# Tuning a nanobody against an E. coli oxidoreductase

The target is an NAD(P)-dependent oxidoreductase from Escherichia coli, possibly a single domain of it.

Target sequence: GYWGESHGCELQGKRIGLVGYGNIGKILAKRLSGFDVELLAFDKQPDYQVADKAGVQFVSIEDIFMQSHVIIVLLPFSSGLENFISHKYLSMMRNGALIINVARGKLLD

Starting nanobody, numbered sequentially along the chain: QVQLVESGGGLVQAGGSLRLSCAASGSTSGIDVMGWYRQAPGKQRELVAAINSRGNILYADSVKGRFTLSRDNAKNTVYLQMNSLKPEDTAVYYCNVDTGRPYWGQGTQVTVSS

The predicted pose of the binder on its target:
């Protein structure tokens, strides 16, 4: 289909980092597992059983920002990470990496 | 197109050392991240060490204090000095170079005998 021609080729071999592995993160990881991508996740309370089934590897937050081509932020706005995402972790990002904020409110500076 | 030439793998006894190198050639402008991943039989490929163009270096916890990553930007080459090797370090080590798109070496076998 038309998704496979454009977006699948652009994602092939890329790493997608999920910041937060709650209900939304688990659904997203299951959907993304159909693409040829590597899935990384950070969560304070990792669900290793579900992650293993979906092919998700838990890593540190620093790993997420340094390794990922696409970073999807799923943390609630009240998370302790919203201020740190601005400077410290952004400086670790590879050039051209994409951050997608799915959580409501302002998690990024 | 980026071409990667890996070298330095081999067989070594526990406690020994090896030095891996990976030279990037071709269309090398825009190289940002260089590093090493490894994959043991039956396991997922995991990060060993990576360095970005801003000088940030990240090591896997399992190798901190034993492995040292360095980068020669003039030669587009990344080196991994592996000291105090353990049998658990046995894996195929893959060079990874990223320009916004990942490039992977063919892999070099590192085998650490007990």
């Amino acid at each position: 289909g038309y998704w496979g021609e454009s977006h699948g080729c652009e994602l092939q071999g890329k790493r997608i980092g999920l910041v937060g592995y709650g209900n939304i993160g688990k659904i997203l990881a299951k959907r993304l597992s159909g693409f040829d991508v590597e899935l990384l996740a950070f969560d304070k309370q990792p669900d290793y059983q579900v992650a293993d089934k979906a092919g998700v590897q838990f890593v540190s937050i620093e790993d997420i920002f340094m390794q990922s081509h696409v970073i999807i932020v799923l943390l609630p706005f009240s998370s302790g990470l919203e201020n740190f995402i601005s400077h410290k972790y952004l400086s670790m990002m590879r050039n051209g990496a994409l951050i997608i904020n799915v959580a409501r409110g302002k998690l990024l500076d | 197109q980026v071409q990667l030439v890996e070298s330095g793998g081999g067989l070594v006894q526990a406690g020994g050392s090896l030095r891996l190198s990976c030279a990037a050639s071709g269309s090398t402008s825009g190289i940002d991240v260089m590093g090493w991943y490894r994959q043991a039989p039956g396991k997922q490929r995991e990060l060993v060490a990576a360095i970005n163009s801003r000088g940030n270096i990240l090591y896997a916890d399992s190798v901190k204090g034993r492995f040292t990553l360095s980068r020669d930007n003039a030669k587009n080459t990344v080196y991994l000095q592996m000291n105090s090797l353990k049998p658990e370090d046995t894996a195929v080590y893959y060079c990874n170079v990223d320009t916004g798109r990942p490039y992977w070496g063919q892999g070099t076998q590192v085998t650490v005998s007990s």

Every structure and binding outcome here is computed by a model, not measured.

## Mutant 1

The nanobody's arginine 54 goes to tyrosine and leucine 58 to histidine, both in CDR2. The starting design, our first baseline, cannot be placed reliably on the target, so neither has known partners. The mutant is predicted to match the baseline. Its position is just as uncertain, and the baseline stays.

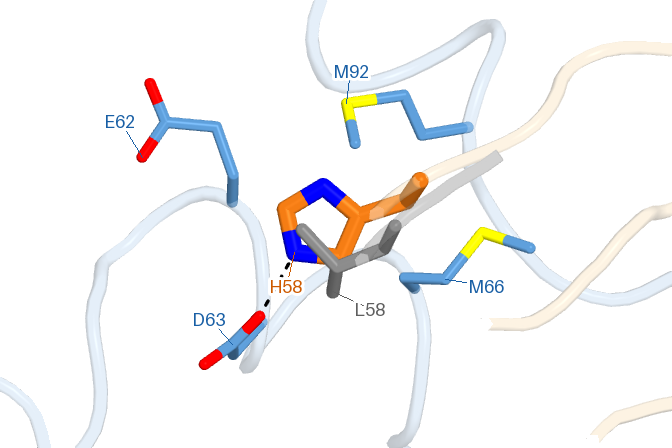
Leucine 58 to histidine near the target's Glu62, Met66 and Met92, with the old side chain gray, the new one orange and target residues blue. These views use one predicted model apiece and draw its polar contacts as dashes; the description keeps to bonds found in a majority of the models.

## Mutant 2

Again without known contacts, CDR2 takes asparagine 52 to serine and asparagine 56 to phenylalanine. The model suggests this makes little difference to binding. Ser52 grazes the target's Met66 and Phe56 rests on its Met92, but neither mutation is kept.

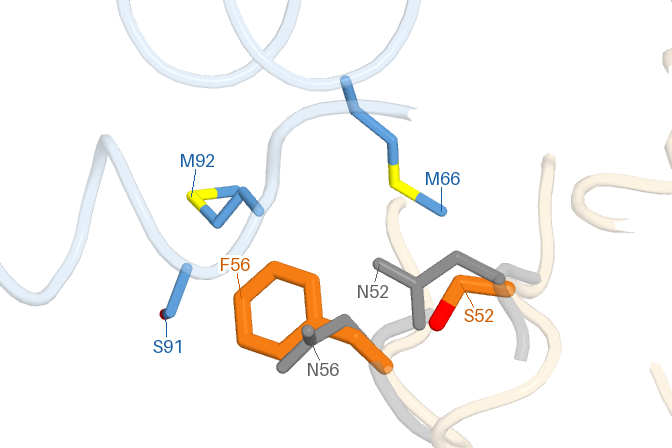
Asparagine 52 to serine and asparagine 56 to phenylalanine, with the target's Met66, Ser91 and Met92.

## Mutant 3

Leucine 58 goes to valine and, in CDR3, glycine 100 to glutamate, still from the unplaced start. The predicted grip is tighter than before, and this becomes the baseline. Val58 lies against the target's Glu62, Met66 and Met92, while Glu100 just reaches its Lys14. A compact hydrophobe plausibly suits the helical methionines, though either mutation could be responsible.

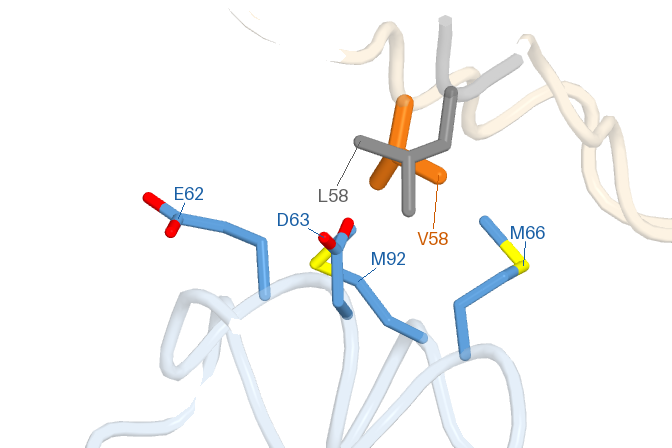
Leucine 58 to valine, with the target's Glu62, Asp63, Met66 and Met92.

## Mutant 4

Valine 33 in CDR1 goes to tryptophan and asparagine 56 to lysine. The old residues sit on the target's Met66 and Met92, respectively. With these mutations, the nanobody is expected to bind worse. It no longer has a well-defined position, so no contact explains the loss, and the baseline stands.

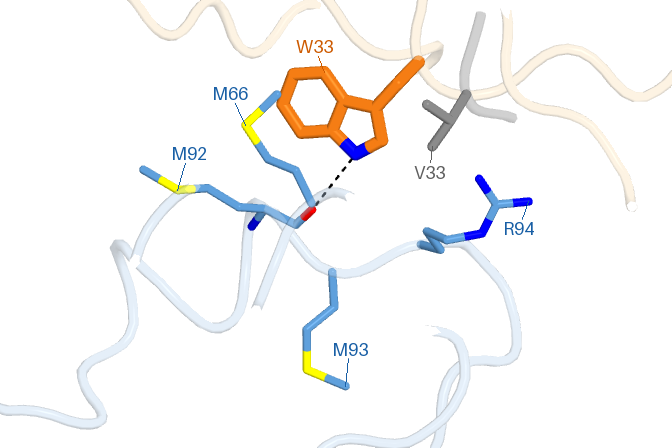
Valine 33 to tryptophan, with the target's Met66, Met92, Met93 and Arg94.

## Mutant 5

Valine 33 goes to tryptophan, and in CDR3 aspartate 98 to isoleucine and proline 102 to isoleucine. On the target, the valine touches Met66, the aspartate pairs with Arg15 and Arg94 and hydrogen-bonds to His69, and the proline meets Gly13 and His69. The result is a large predicted gain in affinity, and a new baseline.

The nanobody shifts. Trp33 spans the target's Met66 and Met92 and hydrogen-bonds to the Met92 backbone, Ile98 joins it on Met66, and Ile102 lies against Arg15 and Gln67. In the framework, Tyr37 trades the target's Gln67 for a hydrogen bond to Asp63, and Leu47 reaches Met66. The nanobody's Asn52 also finds the target's Ser91 backbone. Burying the methionines seems to outweigh the lost salt bridges. Since tryptophan was also in mutant 4, its value probably depends on its neighbours.

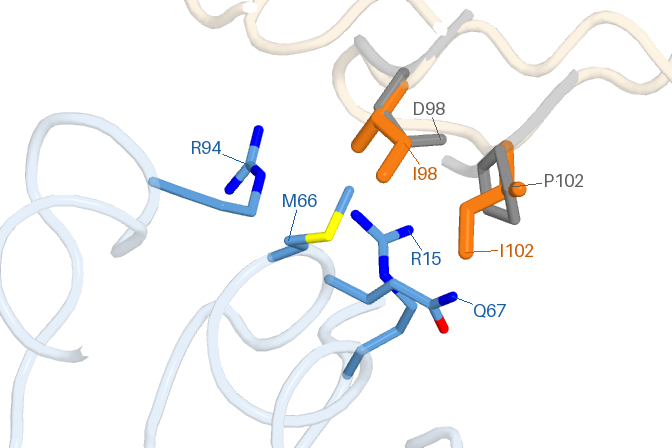
Aspartate 98 and proline 102 to isoleucine, with the target's Arg15, Met66, Gln67 and Arg94, and the old binder laid onto the new pose.

## Mutant 6

Aspartate 32 in CDR1 goes to isoleucine and glutamate 100 to threonine. Both acids form salt bridges with the target's Arg94. Asp32 also hydrogen-bonds to the target's Asn95 backbone, while Glu100 engages Lys14, His69 and the Arg15 backbone. The pair makes for a worse binder in the model and is dropped. The nanobody docks differently, with Ile32 on the target's Leu108 and Thr100 backbone to backbone with its Ile99. Removing both acids may release the basic patch.

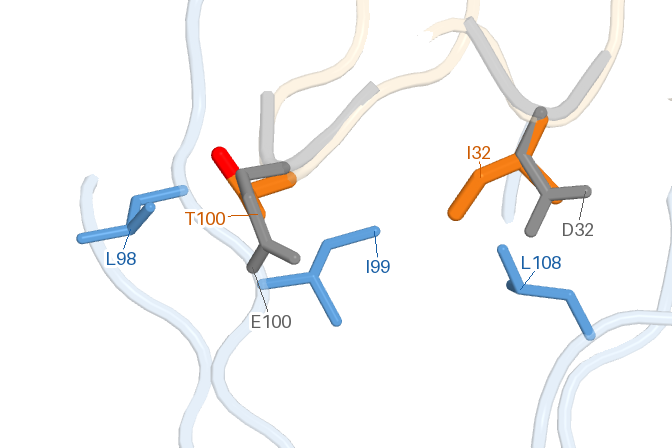
Aspartate 32 to isoleucine and glutamate 100 to threonine, with the target's Leu98, Ile99 and Leu108, and the old binder laid onto the new pose.

## Mutant 7

Asparagine 56 goes to lysine and, in CDR3, threonine 99 to glutamine. The asparagine hydrogen-bonds to the target's Ser91 backbone, and the threonine's own backbone bonds to Arg94. The mutant is computed to match the baseline, which stays. Lys56 only brushes the target's Lys88, Ser91 and Met92. Gln99 keeps the Arg94 bond, which needs no particular side chain.

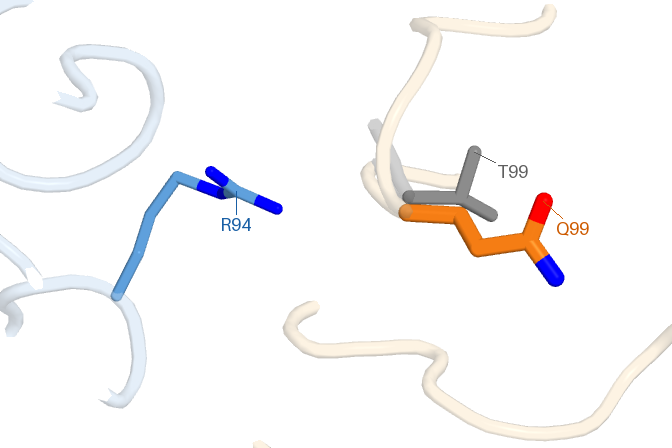
Threonine 99 to glutamine, with the target's Arg94.

## Mutant 8

Aspartate 32 goes to lysine, glutamate 100 to asparagine and isoleucine 102 to tyrosine. The acids share the target's Arg94, and the isoleucine rests on Arg15 and Gln67. By prediction, this severely impairs binding, and it is discarded. No dependable pose remains. A lysine facing Arg94 or a crowded tyrosine could be at fault, but that is conjecture.

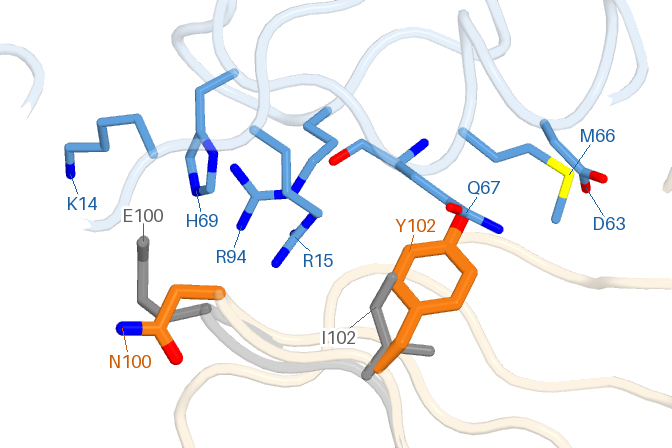
Isoleucine 102 to tyrosine and glutamate 100 to asparagine, laid onto the baseline pose beside the target's Lys14, Arg15, Gln67 and Arg94.

## Mutant 9

Tryptophan 33 goes to isoleucine, glutamate 100 to tryptophan and isoleucine 102 to valine. These positions hold the target's two methionines, its Lys14 and Arg94, and its Arg15 and Gln67, respectively. The modelled grip is far looser, so the baseline stands. Ile33 reaches only Met66, and Trp100 lies on Gly13, Lys14 and His69 without salt bridges. Val102 keeps the same partners, which points tentatively to the other two mutations.

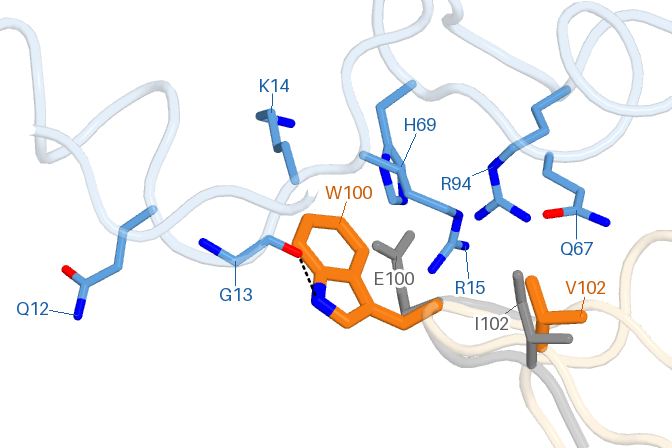
Glutamate 100 to tryptophan and isoleucine 102 to valine, with the target's Gly13, Lys14, Arg15, Gln67 and His69.

## Mutant 10

Aspartate 32 goes to glutamate, tryptophan 33 to methionine and arginine 54 to serine. On the target, they currently engage Arg94 and Asn95, the two methionines, and the Ser91 and Met93 backbones, respectively. The mutant is expected to bind much worse and is set aside. Glu32 keeps the salt bridge, but Met33 touches only Met66 and Ser54 has no stable partner. Neighbouring CDR2 hydrogen bonds disappear too, so the nanobody probably loses its hold from Ser91 to Asn95.

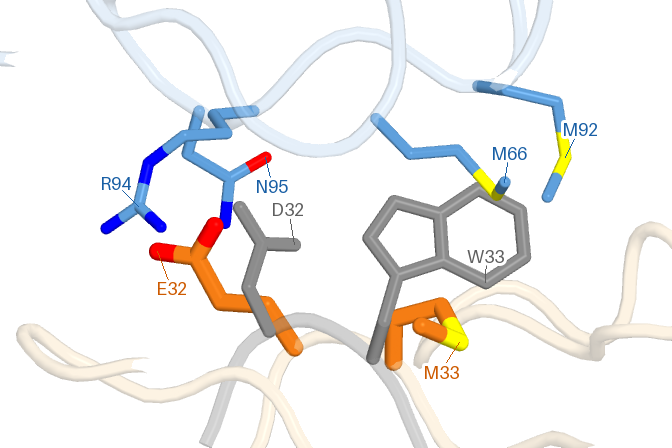
Aspartate 32 to glutamate and tryptophan 33 to methionine, with the target's Met66, Met92, Arg94 and Asn95.

## Mutant 11

Isoleucine 31 in CDR1 goes to valine, tryptophan 33 to threonine and glutamate 100 to aspartate. Ile31 has no consistent partner, Trp33 covers the target's methionines, and Glu100 bridges its Lys14 and Arg94. The prediction is a loss in affinity, leaving the baseline unchanged. Val31 is equally idle, Thr33 hardly reaches the methionines, and Asp100 keeps Arg94 but misses Lys14 and His69. Shorter side chains at 33 and 100 seem to underfill the site.

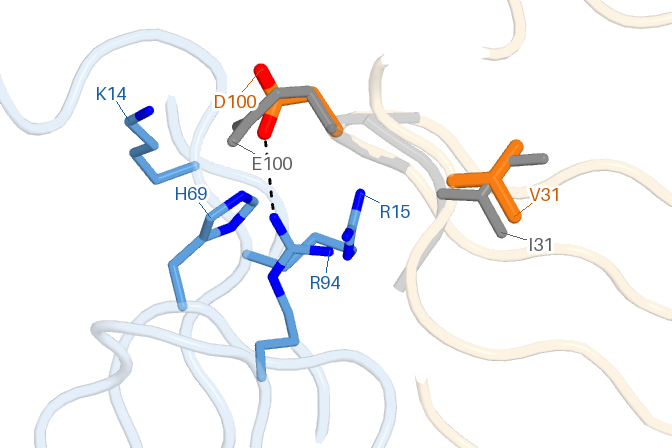
Glutamate 100 to aspartate and isoleucine 31 to valine, with the target's Lys14, Arg15, His69 and Arg94.

## Mutant 12

Asparagine 52 and arginine 54 both go to histidine, and glutamate 100 to asparagine. The first two hydrogen-bond to the target's backbone at Ser91, with Arg54 also reaching Met93, while Glu100 holds the basic patch. These make for an essentially unchanged binder in the model and are not kept. His52 now bonds to the target's Met93 backbone, His54 to Asn95, and Asn100 to Arg15 and His69. The salt bridges at 100 are apparently dispensable here, perhaps because hydrogen bonds compensate.

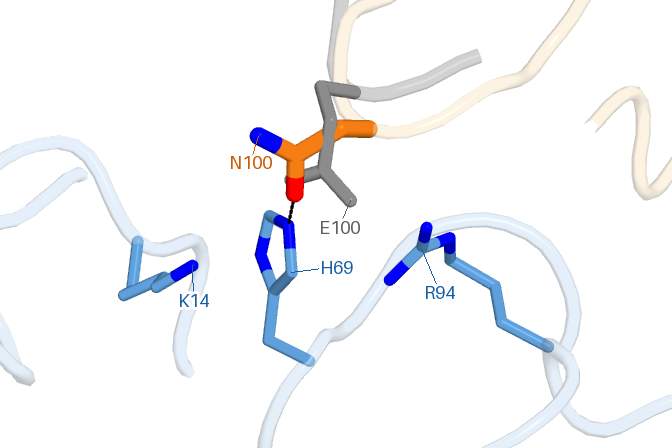
Glutamate 100 to asparagine, with the target's Lys14, His69 and Arg94.

## Mutant 13

In CDR3, threonine 99 goes to aspartate, glutamate 100 to tyrosine and arginine 101 to glutamate. Thr99 and Glu100 both engage the target's Arg94, and Arg101 skims its Arg15. The mutant is predicted to underperform the baseline and is dropped. Contacts at 99 and 101 are unchanged, while Tyr100 hydrogen-bonds to the target's Lys14 and leans on His69. Lost salt bridges are an incomplete explanation, given mutant 12, but extra acid nearby evidently offers no rescue.

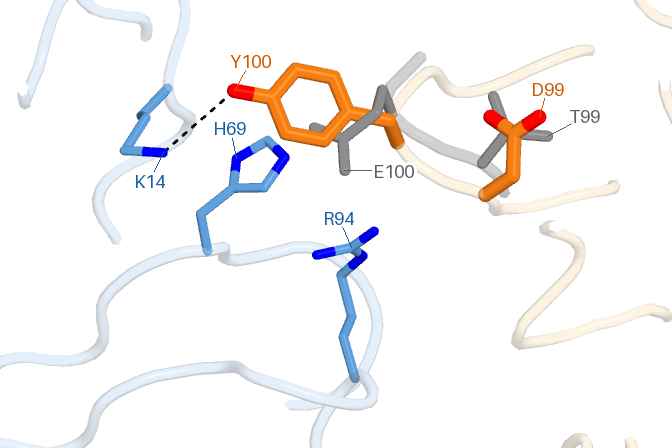
Glutamate 100 to tyrosine and threonine 99 to aspartate, with the target's Lys14, His69 and Arg94.

## Mutant 14

Aspartate 32 goes to methionine, serine 53 in CDR2 to leucine, and isoleucine 102 to glutamine. Their target partners are Arg94 and Asn95, Asn95 again, and Arg15 and Gln67. In the model, this sharply impairs binding, and the baseline stays. Met32 touches Arg94 without a charge pair, Leu53 loses Asn95, and Gln102 trades packing for a hydrogen bond to Gln67. The nanobody's Leu47, Arg54 and Asn56 also lose contacts, suggesting widespread loosening.

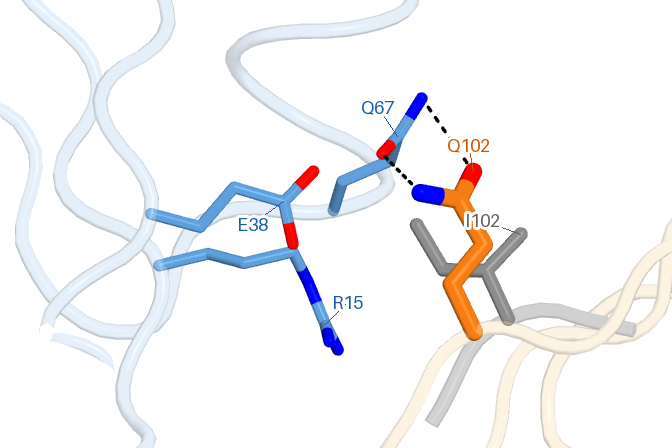
Isoleucine 102 to glutamine, with the target's Arg15, Glu38 and Gln67.

## Mutant 15

Tryptophan 33 goes to serine, isoleucine 98 to threonine and glutamate 100 to proline. The first two cover the target's Met66, and the third hydrogen-bonds to Arg15 at the backbone level besides making its salt bridges. The predicted grip is much looser, and the mutant is discarded. It cannot be placed reliably. Small polar residues would probably expose Met66, and proline lacks a backbone NH to donate.

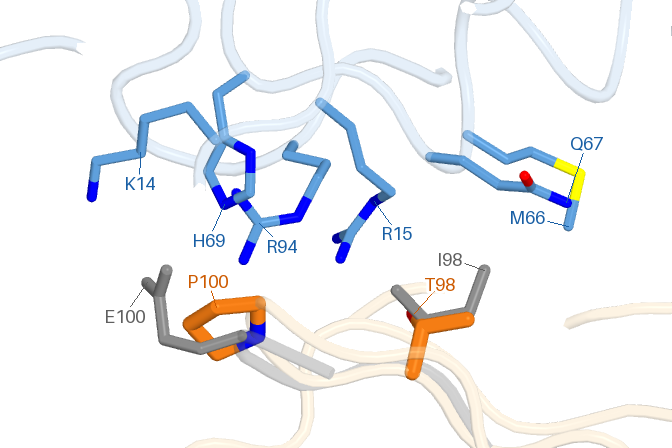
Glutamate 100 to proline and isoleucine 98 to threonine, laid onto the baseline pose beside the target's Lys14, Arg15, Met66 and Arg94.

## Mutant 16

Asparagine 52 goes to tyrosine, serine 53 to threonine and isoleucine 102 to valine. The old residues meet the target's Ser91 backbone, Asn95, and Arg15 and Gln67, respectively. The nanobody is expected to bind far worse, so the baseline holds. Again there is no trustworthy pose to explain it, although tyrosine might be too bulky at 52.

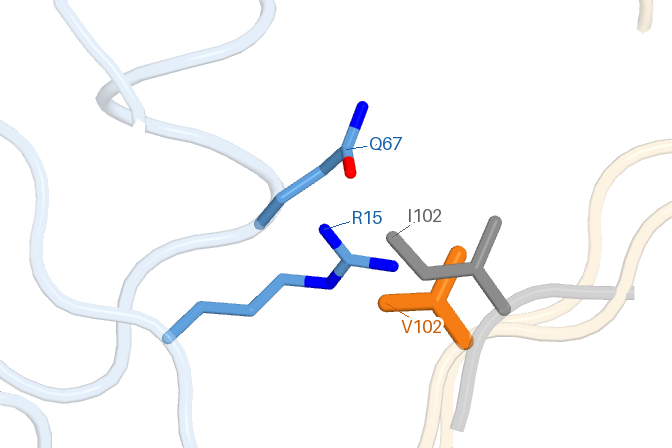
Isoleucine 102 to valine, with the target's Arg15 and Gln67.

## Mutant 17

Aspartate 32 goes to glutamate and asparagine 56 to lysine. The aspartate pairs with the target's Arg94 and bonds to its Asn95 backbone, and the asparagine bonds to its Ser91 backbone. The computed result is a gain in affinity, and this becomes the baseline. Glu32 lies along both Arg94 and Asn95, keeping the hydrogen bond though not the salt bridge, and Lys56 rests on Ser91. Longer side chains may fit more snugly. Lys56 brought no gain in mutant 7, which hints at Glu32, but neither is tested alone.

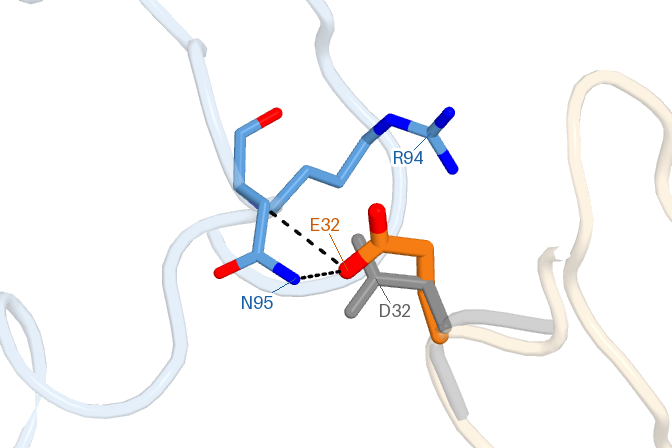
Aspartate 32 to glutamate, with the target's Arg94 and Asn95.

## Mutant 18

Lysine 56 goes to arginine, valine 58 to leucine and isoleucine 98 to valine. They sit on the target's Ser91, Met92 and Met66, respectively. These conservative mutations make for a worse predicted binder and are not kept. Arg56 hydrogen-bonds to Ser91 and Leu58 stays on Met92, but Val98 leaves Met66 for Gln67. The nanobody's Leu47 and Ser53 each lose a contact too. Thinner cover over Met66 is one plausible cause.

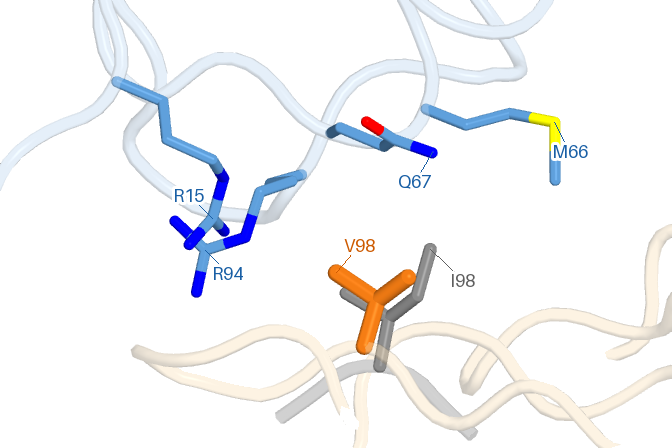
Isoleucine 98 to valine, with the target's Arg15, Met66, Gln67 and Arg94.

## Mutant 19

Glutamate 32 goes to arginine and arginine 54 to lysine. Glu32 lies on the target's Arg94 and Asn95, and Arg54 hydrogen-bonds to Asn95 and the Ser91 and Met93 backbones. The mutant is predicted to underperform the baseline. It docks differently, with Arg32 grazing the target's Leu108 and Lys54 finding no lasting partner. Arg94 probably repels the new arginine, and lysine may not reproduce the spread of hydrogen bonds at 54.

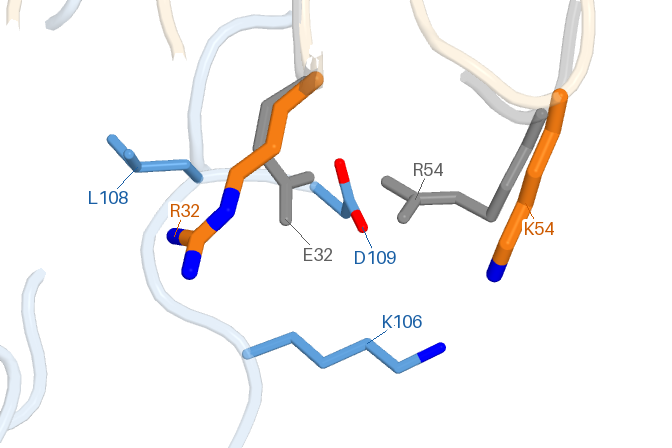
Glutamate 32 to arginine and arginine 54 to lysine, with the target's Lys106, Leu108 and Asp109, and the old binder laid onto the new pose.

## What this target wants from a binder

The best design is mutant 17, which carries Glu32, Trp33, Lys56, Val58, Ile98, Glu100 and Ile102. It is predicted to bind far better than the start, with moderate confidence in the interface.

Final sequence: QVQLVESGGGLVQAGGSLRLSCAASGSTSGIEWMGWYRQAPGKQRELVAAINSRGKIVYADSVKGRFTLSRDNAKNTVYLQMNSLKPEDTAVYYCNVITERIYWGQGTQVTVSS

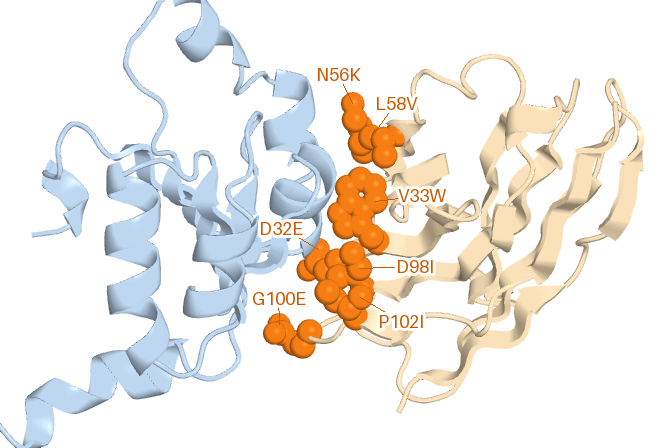
The whole final complex, with the target pale blue, the nanobody pale orange and side chains that differ from the start as orange spheres.

The predictions favor hydrophobic cover over the target's Met66 and Met92, supplied by the nanobody's Trp33, Leu47, Val58 and Ile98, with Ile102 alongside on Arg15 and Gln67. Once this arrangement forms, every mutant replacing residue 33, 98 or 102 does worse, though always with other mutations present.

Around that core, they favor polar partners for the target's loops. An acid suits nanobody position 32, beside the target's Arg94 and Asn95. Glutamate suits 100, facing Lys14, His69 and Arg94, although asparagine is tolerated in one combination. Positions 52 to 54 want hydrogen-bonding side chains for the target's Ser91 to Asn95 stretch, while 56 and 99 appear more permissive.

The modelled outcomes argue against smaller residues at 33 and 98, positive or hydrophobic ones at 32, aromatics or proline at 100, and CDR2 mutations that give up hydrogen bonds without replacing them.